Biochemist: The target is Barstar family protein 2 from Alcaligenaceae, possibly a single domain of it, and the binder is a 67-residue minibinder.

Target sequence: MVNSIDKQVQKLISQGGEFDGQSDLDAVKASLEGAEIACYRADCSKARNRSAVFRAVVKAVDYPEFFGSSFDGLYDCLNDTVADQRVGVGILLDDLHSADPDLEKDMSRLVDVLNEVADHARDQGKVFVFGIKHGGKHPEAVPGVVHNWSETPS

Starting design: SLEEILAELKAILAENLGGAKSITELSKYVEPGSELAKELAVKYKGYGNDALDVMDAIDEVEFEIAQ

The two are predicted to dock like this:
Amino acid sequence: MVNSIDKQVQKLISQGGEFDGQSDLDAVKASLEGAEIACYRADCSKARNRSAVFRAVVKAVDYPEFFGSSFDGLYDCLNDTVADQRVGVGILLDDLHSADPDLEKDMSRLVDVLNEVADHARDQGKVFVFGIKHGGKHPEAVPGVVHNWSETPS
Amino acid sequence: SLEEILAELKAILAENLGGAKSITELSKYVEPGSELAKELAVKYKGYGNDALDVMDAIDEVEFEIAQ
Repeated sequence: MVNSIDKQVQKLISQGGEFDGQSDLDAVKASLEGAEIACYRADCSKARNRSAVFRAVVKAVDYPEFFGSSFDGLYDCLNDTVADQRVGVGILLDDLHSADPDLEKDMSRLVDVLNEVADHARDQGKVFVFGIKHGGKHPEAVPGVVHNWSETPS
Repeated sequence: SLEEILAELKAILAENLGGAKSITELSKYVEPGSELAKELAVKYKGYGNDALDVMDAIDEVEFEIAQ
């Protein structure tokens, strides 16, 4: 029996589009890279506004200029990134606090722009794959967990 | 104070954006693909990356002030 994740990944590889940010992200990434799709992770964990989310994207894809908080700029940035790749691009917006007051109003348009990039990539014979891992919606923090200096590279 | 740190961060941001703008202007007089053009691209990217980090720091300080 073909498992549902394998079916979802095969659609992503052939068509592009959105993957579930709550899925096994390491497995998704490995499958996309196996299909020669270049994968990027934008660390959105500290982003409190639209501009900060876009800065995380610019850093992740190593884009040569910043476009502030412009959705047209995001569209151009990601289209250029796809154009540099033979097969396609995958991007994870990781730990995005989509319920924050300064972000929640932008979420619908953000997803619309990402889908527009996927449509444009498809028209160019390439794929654009994206996922959003939502932060700040966890049921609860683990009590008594402490960070220590030896557990992070920083 | 947080206000003094914010003022310093904004000054650093302006310096990095100014550096990037200067590189853009210099690039007009440089042959595309030349070794000098590649060196300027590295400097431009350095200013840009530093500006992004400073903008993130500004966001954090402004959040702390607003608490």

What is the site like?

Structural biologist: It combines helix residues A52, R55, V58 and K59 of the target with its loop residues K46, R48, N49 and D62 through F67. The binder faces it with helix 2. All structures and binding outcomes here are computed predictions; nothing is measured experimentally.

Biochemist: Each round is compared with the baseline, the best design so far. What do the binder substitutions D59E and E60A do?

Structural biologist: Predicted binding is reduced. In the starting design, D59 hydrogen-bonds to target N49 and forms a salt bridge with target R55, while E60 pairs with target R48. The variant has no reliable placement. Alanine cannot make a salt bridge and glutamate moves the charge outward, so either could be responsible.

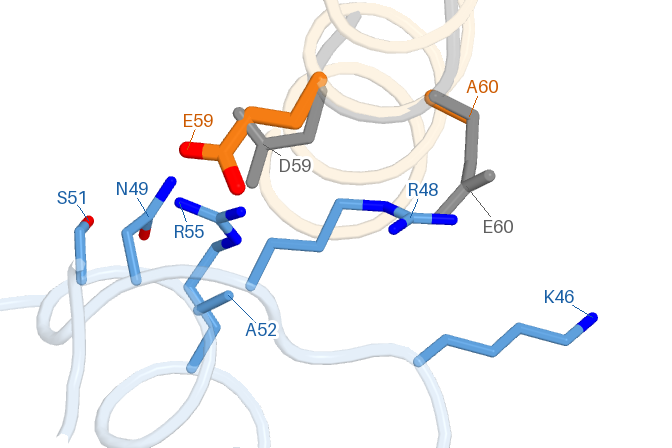
D59E and E60A near target R48, N49 and R55, with old side chains in gray, new ones in orange and target residues in blue. Dashes in these pictures mark polar contacts in a single prediction; a bond that most other predictions lack is treated as absent in the text.

Biochemist: What about F63Y?

Structural biologist: Predicted binding is essentially unchanged, so the baseline stays. Either ring rests against target R48, and the hydroxyl seems to add little. Elsewhere, binder L17 picks up target F67 and binder Y44 picks up target F66, without evident benefit.

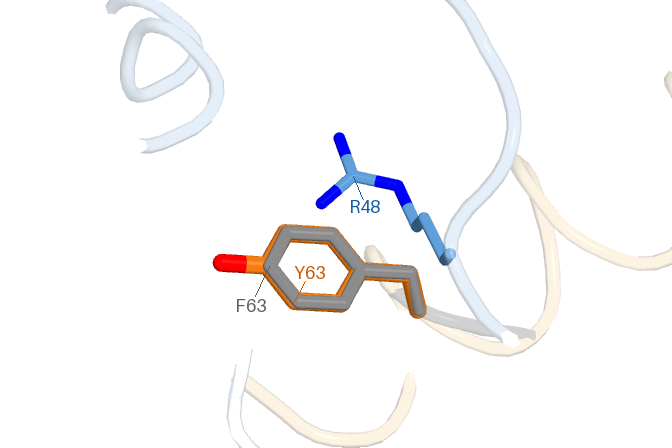
F63Y beside target R48.

Biochemist: And K45M, D53W, D59Y and F63Y together?

Structural biologist: Predicted affinity falls sharply. In the baseline, K45 pairs with target D62, D53 with target K59, and D59 with target R55. All those binder charges disappear, and the model finds no dependable arrangement. The lost pairing is a plausible cause, though I cannot single out a substitution.

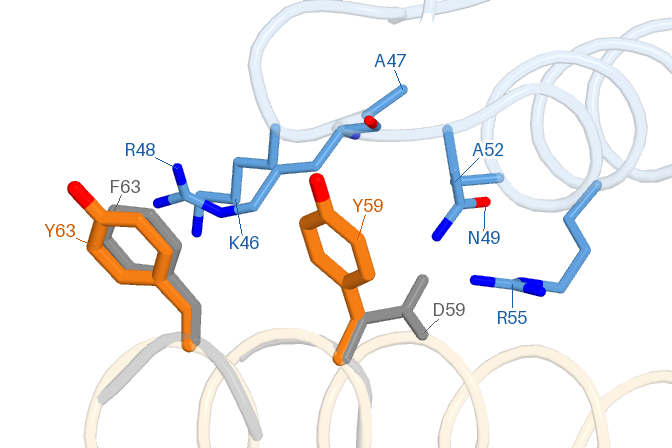
D59Y and F63Y with target R48, N49 and R55.

Biochemist: How does D56W fare?

Structural biologist: It is predicted to bind far more weakly. The aspartate bridges target R55 and K59, whereas the tryptophan variant cannot be placed with confidence. A bulky, neutral ring probably suits that positively charged spot poorly.

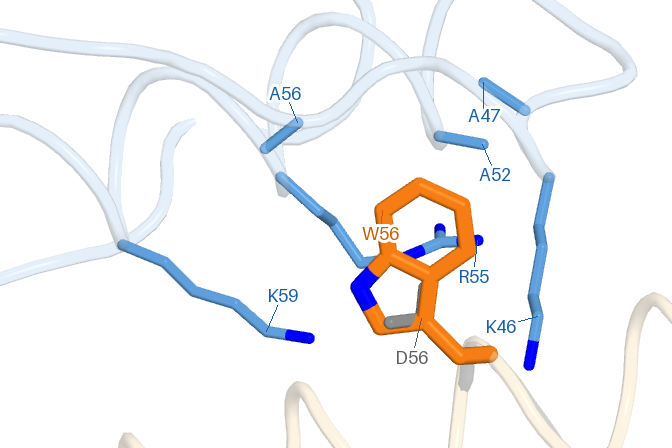
D56W near target A52, R55 and K59.

Biochemist: What happens with G48F?

Structural biologist: The modelled interface improves greatly, and this becomes the baseline. Glycine makes no consistent contact, but phenylalanine lies against target V58, P64, E65 and F66 as the binder shifts position. The ring likely buries a largely nonpolar patch that was left uncovered, and replacing glycine may also steady the helix.

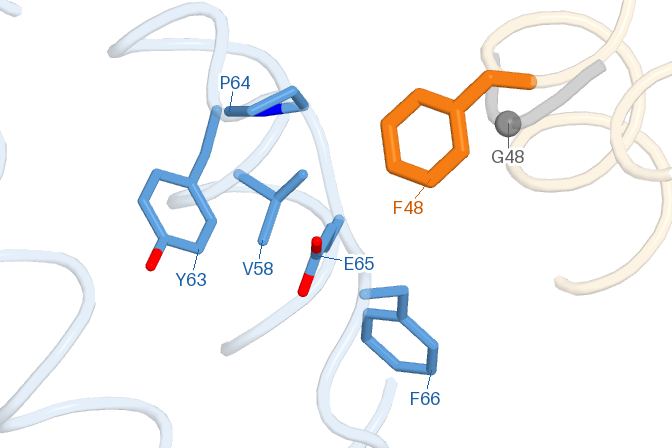
G48F with target V58, P64, E65 and F66.

Biochemist: How about S34D, F48K, D50E and D59E?

Structural biologist: Predicted affinity is much lower. The binder shifts, and its K48 pairs with target D62, hydrogen-bonds to the backbone of target Y63 and touches P64 and F66, but loses V58 and E65. Binder positions 34 and 50 have no lasting contacts before or after, and E59 keeps the aspartate's partners. I suspect the new polar contacts cannot replace the ring, although that change is not isolated.

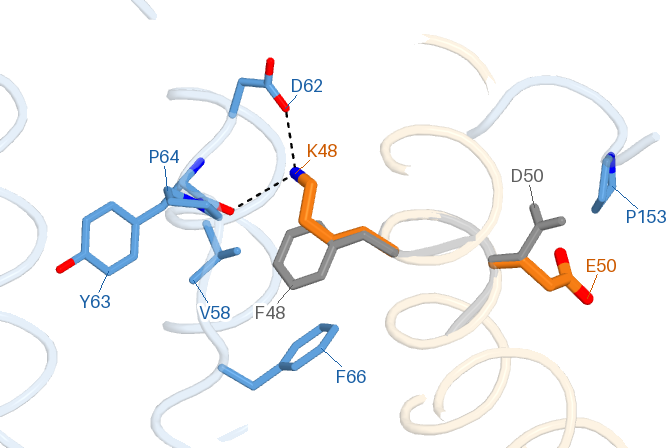
F48K and D50E with target V58, D62, Y63, P64 and F66.

Biochemist: What comes of K45R, F48L, L52Y and E60L?

Structural biologist: The modelled interface deteriorates markedly. Binder R45 still pairs with target D62, and Y52 covers target R55, V58, K59 and F66 as leucine does. However, L48 only grazes target P64 and E65, and L60 gives up the salt bridge to target R48. Those losses are the likeliest explanation.

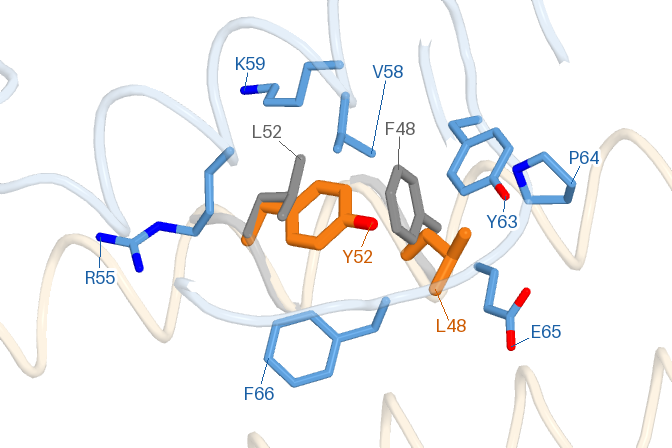
L52Y and F48L with target R55, V58, K59, P64 and F66.

Biochemist: And A20I with N49F, on the binder?

Structural biologist: Predicted affinity rises, and both are carried forward. Position 20, in helix 1, stays off the target. Position 49 goes from no steady contact to a ring lying against target V58, K59, D62 and P64, and binder K45 now touches P64 too. Extending the buried patch beside binder F48 probably helps, though I20 could contribute indirectly.

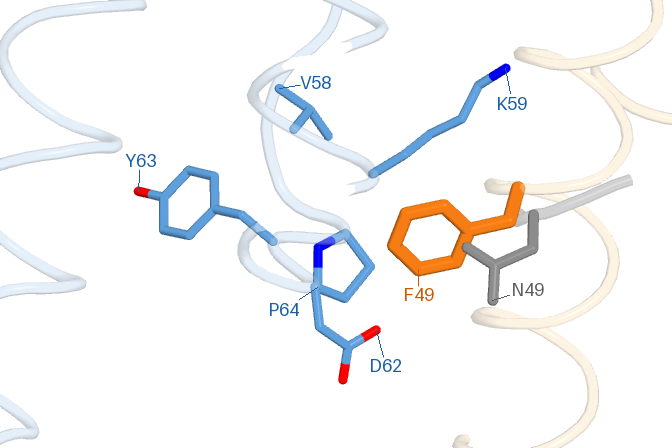
Binder N49F with target V58, K59, D62 and P64.

Biochemist: What does M55R do?

Structural biologist: Predicted binding is severely reduced. In the baseline, methionine lies against target R55 and F67; with arginine, no trustworthy complex emerges. Putting a positive charge beside the target's own arginine, in place of a nonpolar side chain, is presumably unfavorable.

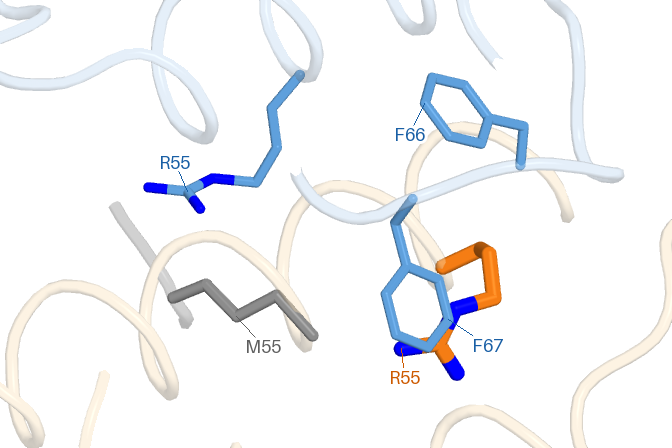
Binder M55R near target R55, F66 and F67.

Biochemist: What about Y44R, F48Y, M55E and F63Y?

Structural biologist: This variant is predicted to bind more weakly. Y44 only brushes target P64, whereas R44 hydrogen-bonds to its backbone and pairs with target E65. Binder Y48 adds target Y63 and a hydrogen bond to the E65 backbone, but loses V58 and F67. Binder E55 keeps target R55 and loses F67, binder K45 leaves P64, and the ring at 63 stays on target R48. The lost nonpolar packing may outweigh the polar gains.

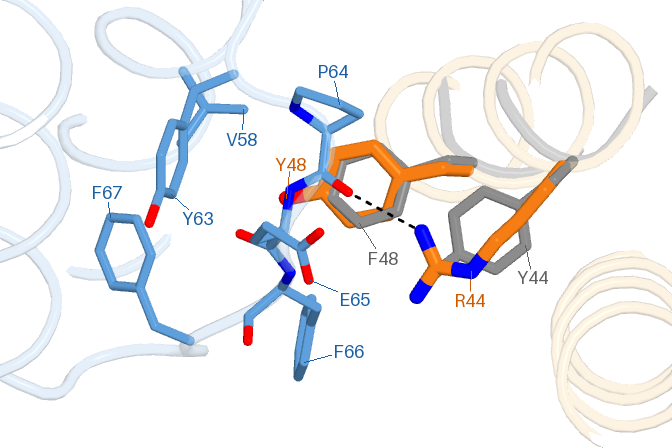
F48Y and Y44R with target V58, P64, E65 and F67.

Biochemist: And Y44F alone?

Structural biologist: Predicted affinity is lower. Phenylalanine actually sits more fully against target P64 than tyrosine does, so the contacts do not explain this result.

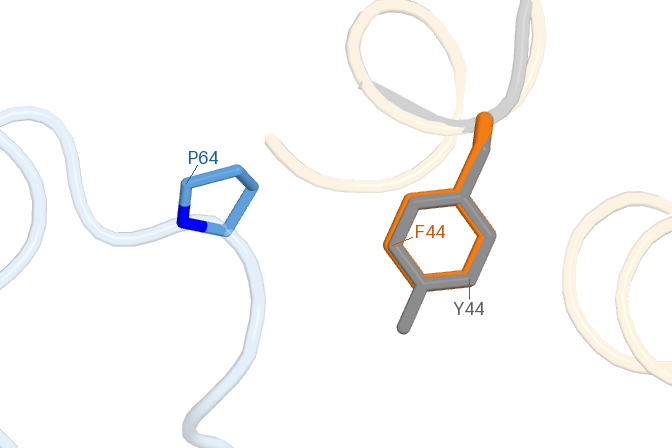
Y44F beside target P64.

Biochemist: How does F63Y behave on the present baseline?

Structural biologist: Predicted affinity again holds about level, and the substitution is not kept. Both rings lie on target R48, which seems indifferent to the hydroxyl.

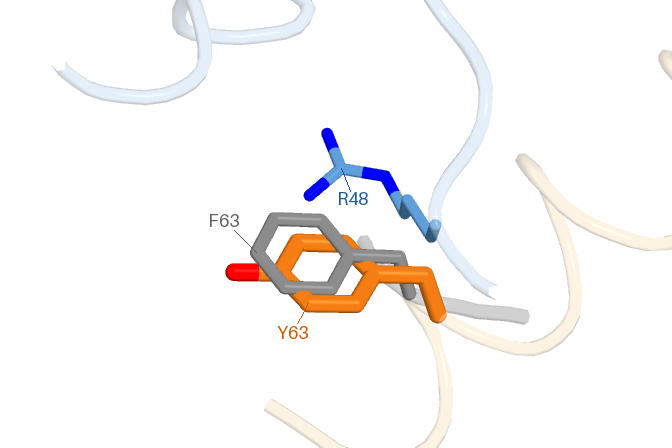
F63Y and target R48.

Biochemist: What do F48W and D59N give?

Structural biologist: Predicted affinity falls steeply, leaving the binder's position uncertain. Binder F48 fits against target V58 and P64 through F67, where tryptophan may be too large. Asparagine at 59 can still hydrogen-bond but lacks the charge to pair with target R55. Either or both could matter.

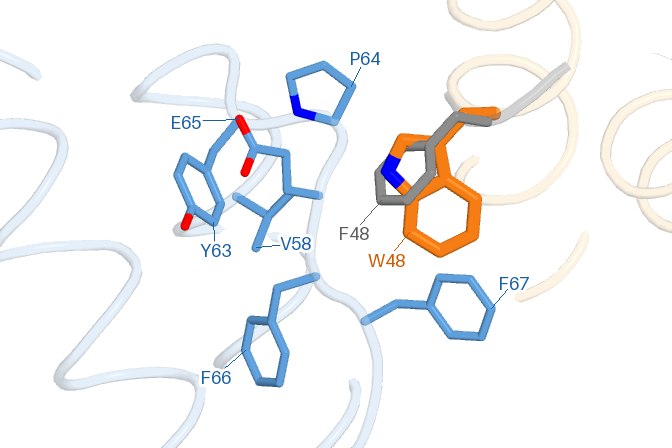
F48W with target V58, P64, F66 and F67.

Biochemist: What about L17F, Y44F, L52I and F63K?

Structural biologist: The modelled interface deteriorates badly, with no reliable docking. In the baseline, L17 and Y44 skim target F67 and P64 respectively, L52 nestles among target R55, V58, K59 and F67, and F63 rests on target R48. Isoleucine's branching may fit poorly and lysine may repel that arginine, while Y44F already lowers predicted affinity alone. Their shares cannot be separated.

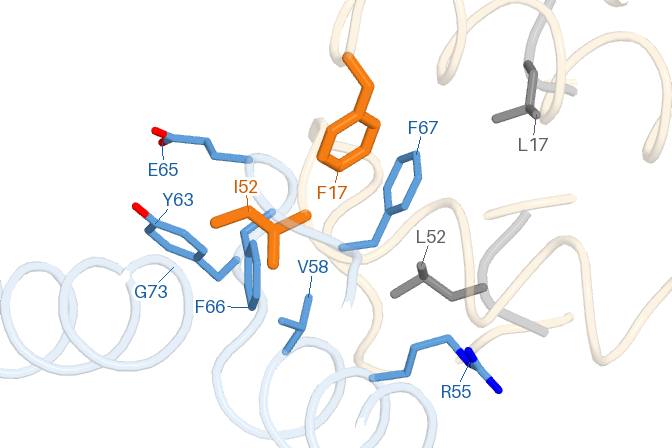
L52I and L17F with target R55, V58, F66 and F67.

Biochemist: And K45Y, D56E, D59N and F63Y?

Structural biologist: Predicted binding is greatly reduced, and the model cannot settle on a placement. The substitutions remove the charges that pair binder K45 with target D62 and binder D59 with target R55, and lengthen the acid bridging target R55 and K59. Since F63Y is neutral alone, disturbed charge pairing is the likelier cause.

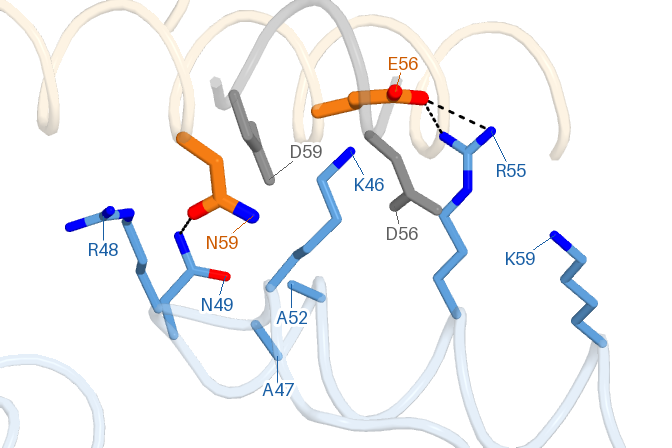
D59N and D56E with target N49, R55 and K59.

Biochemist: How do K21D, K43E, Y44R and F63Y fare?

Structural biologist: This variant is predicted to bind more tightly and becomes the baseline. Binder R44 replaces a glancing contact with a hydrogen bond to the backbone of target P64, and binder Y63 stays on target R48. Positions 21 and 43 make no steady contact, but swapping lysines for acids might suit the site's positive charges at a distance. No substitution can take sole credit. Y44R and F63Y also accompany F48Y and M55E in an earlier round, which points toward that latter pair for the loss there.

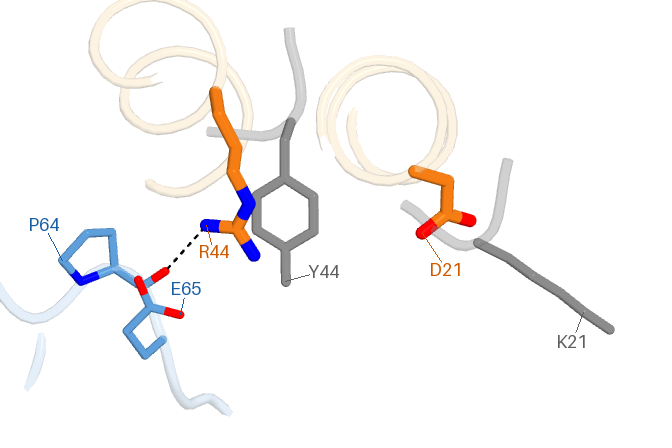
Y44R and K21D with target P64 and E65.

Biochemist: What happens with M55K and D59S?

Structural biologist: Predicted affinity is far lower. The binder adopts a different orientation, with its K55 pairing with target D112 instead of lying against target R55 and F67. Binder S59 loses the links to target N49 and R55. Adding a positive charge and removing a negative one beside that arginine probably undermines the original arrangement.

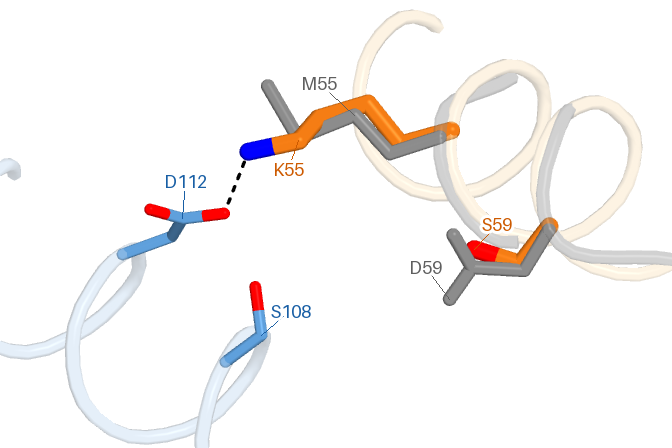
M55K and D59S with target S108 and D112.

Biochemist: Which design is best overall?

Structural biologist: It carries A20I, K21D, K43E, Y44R, G48F, N49F and F63Y. It is predicted to bind far more tightly than the starting design, and its modelled interface is confident.

Final design: SLEEILAELKAILAENLGGIDSITELSKYVEPGSELAKELAVERKGYFFDALDVMDAIDEVEYEIAQ

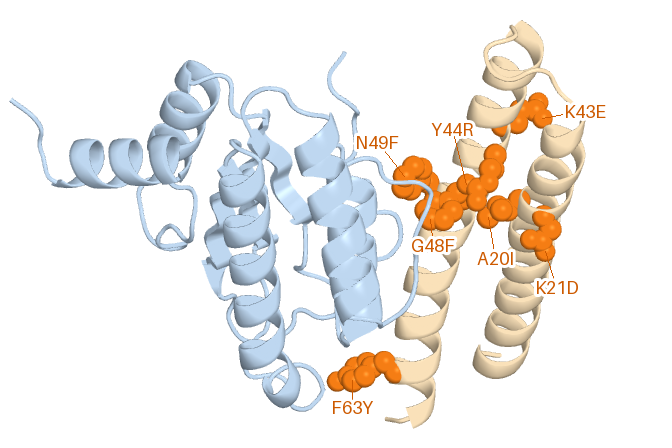
The whole final complex, with the target pale blue, the binder pale orange and side chains that differ from the start as orange spheres.

Biochemist: So what does this target want from a binder?

Structural biologist: The predictions favor a helix with a nonpolar patch flanked by matched charges. Phenylalanine at binder position 48, covering target V58 and P64 through F67, has the clearest support; every replacement belongs to a variant with lower predicted affinity, though always alongside other changes. Binder F49, L52 and M55 extend that patch across target R55, V58, K59 and F67.

Along the target's basic stretch, the predictions favor acids: binder D53 for target K59, D56 for R55 and K59, D59 for N49 and R55, and E60 for R48. Toward the other end, binder K45 pairs with target D62, and binder R44 offers a hydrogen bond to the target's P64 backbone. Phenylalanine and tyrosine serve equally at binder position 63.

The predictions disfavor a positive charge at binder position 55, tryptophan at 56, phenylalanine at 44, and combinations that strip away the acids or trade nonpolar packing for polar contacts.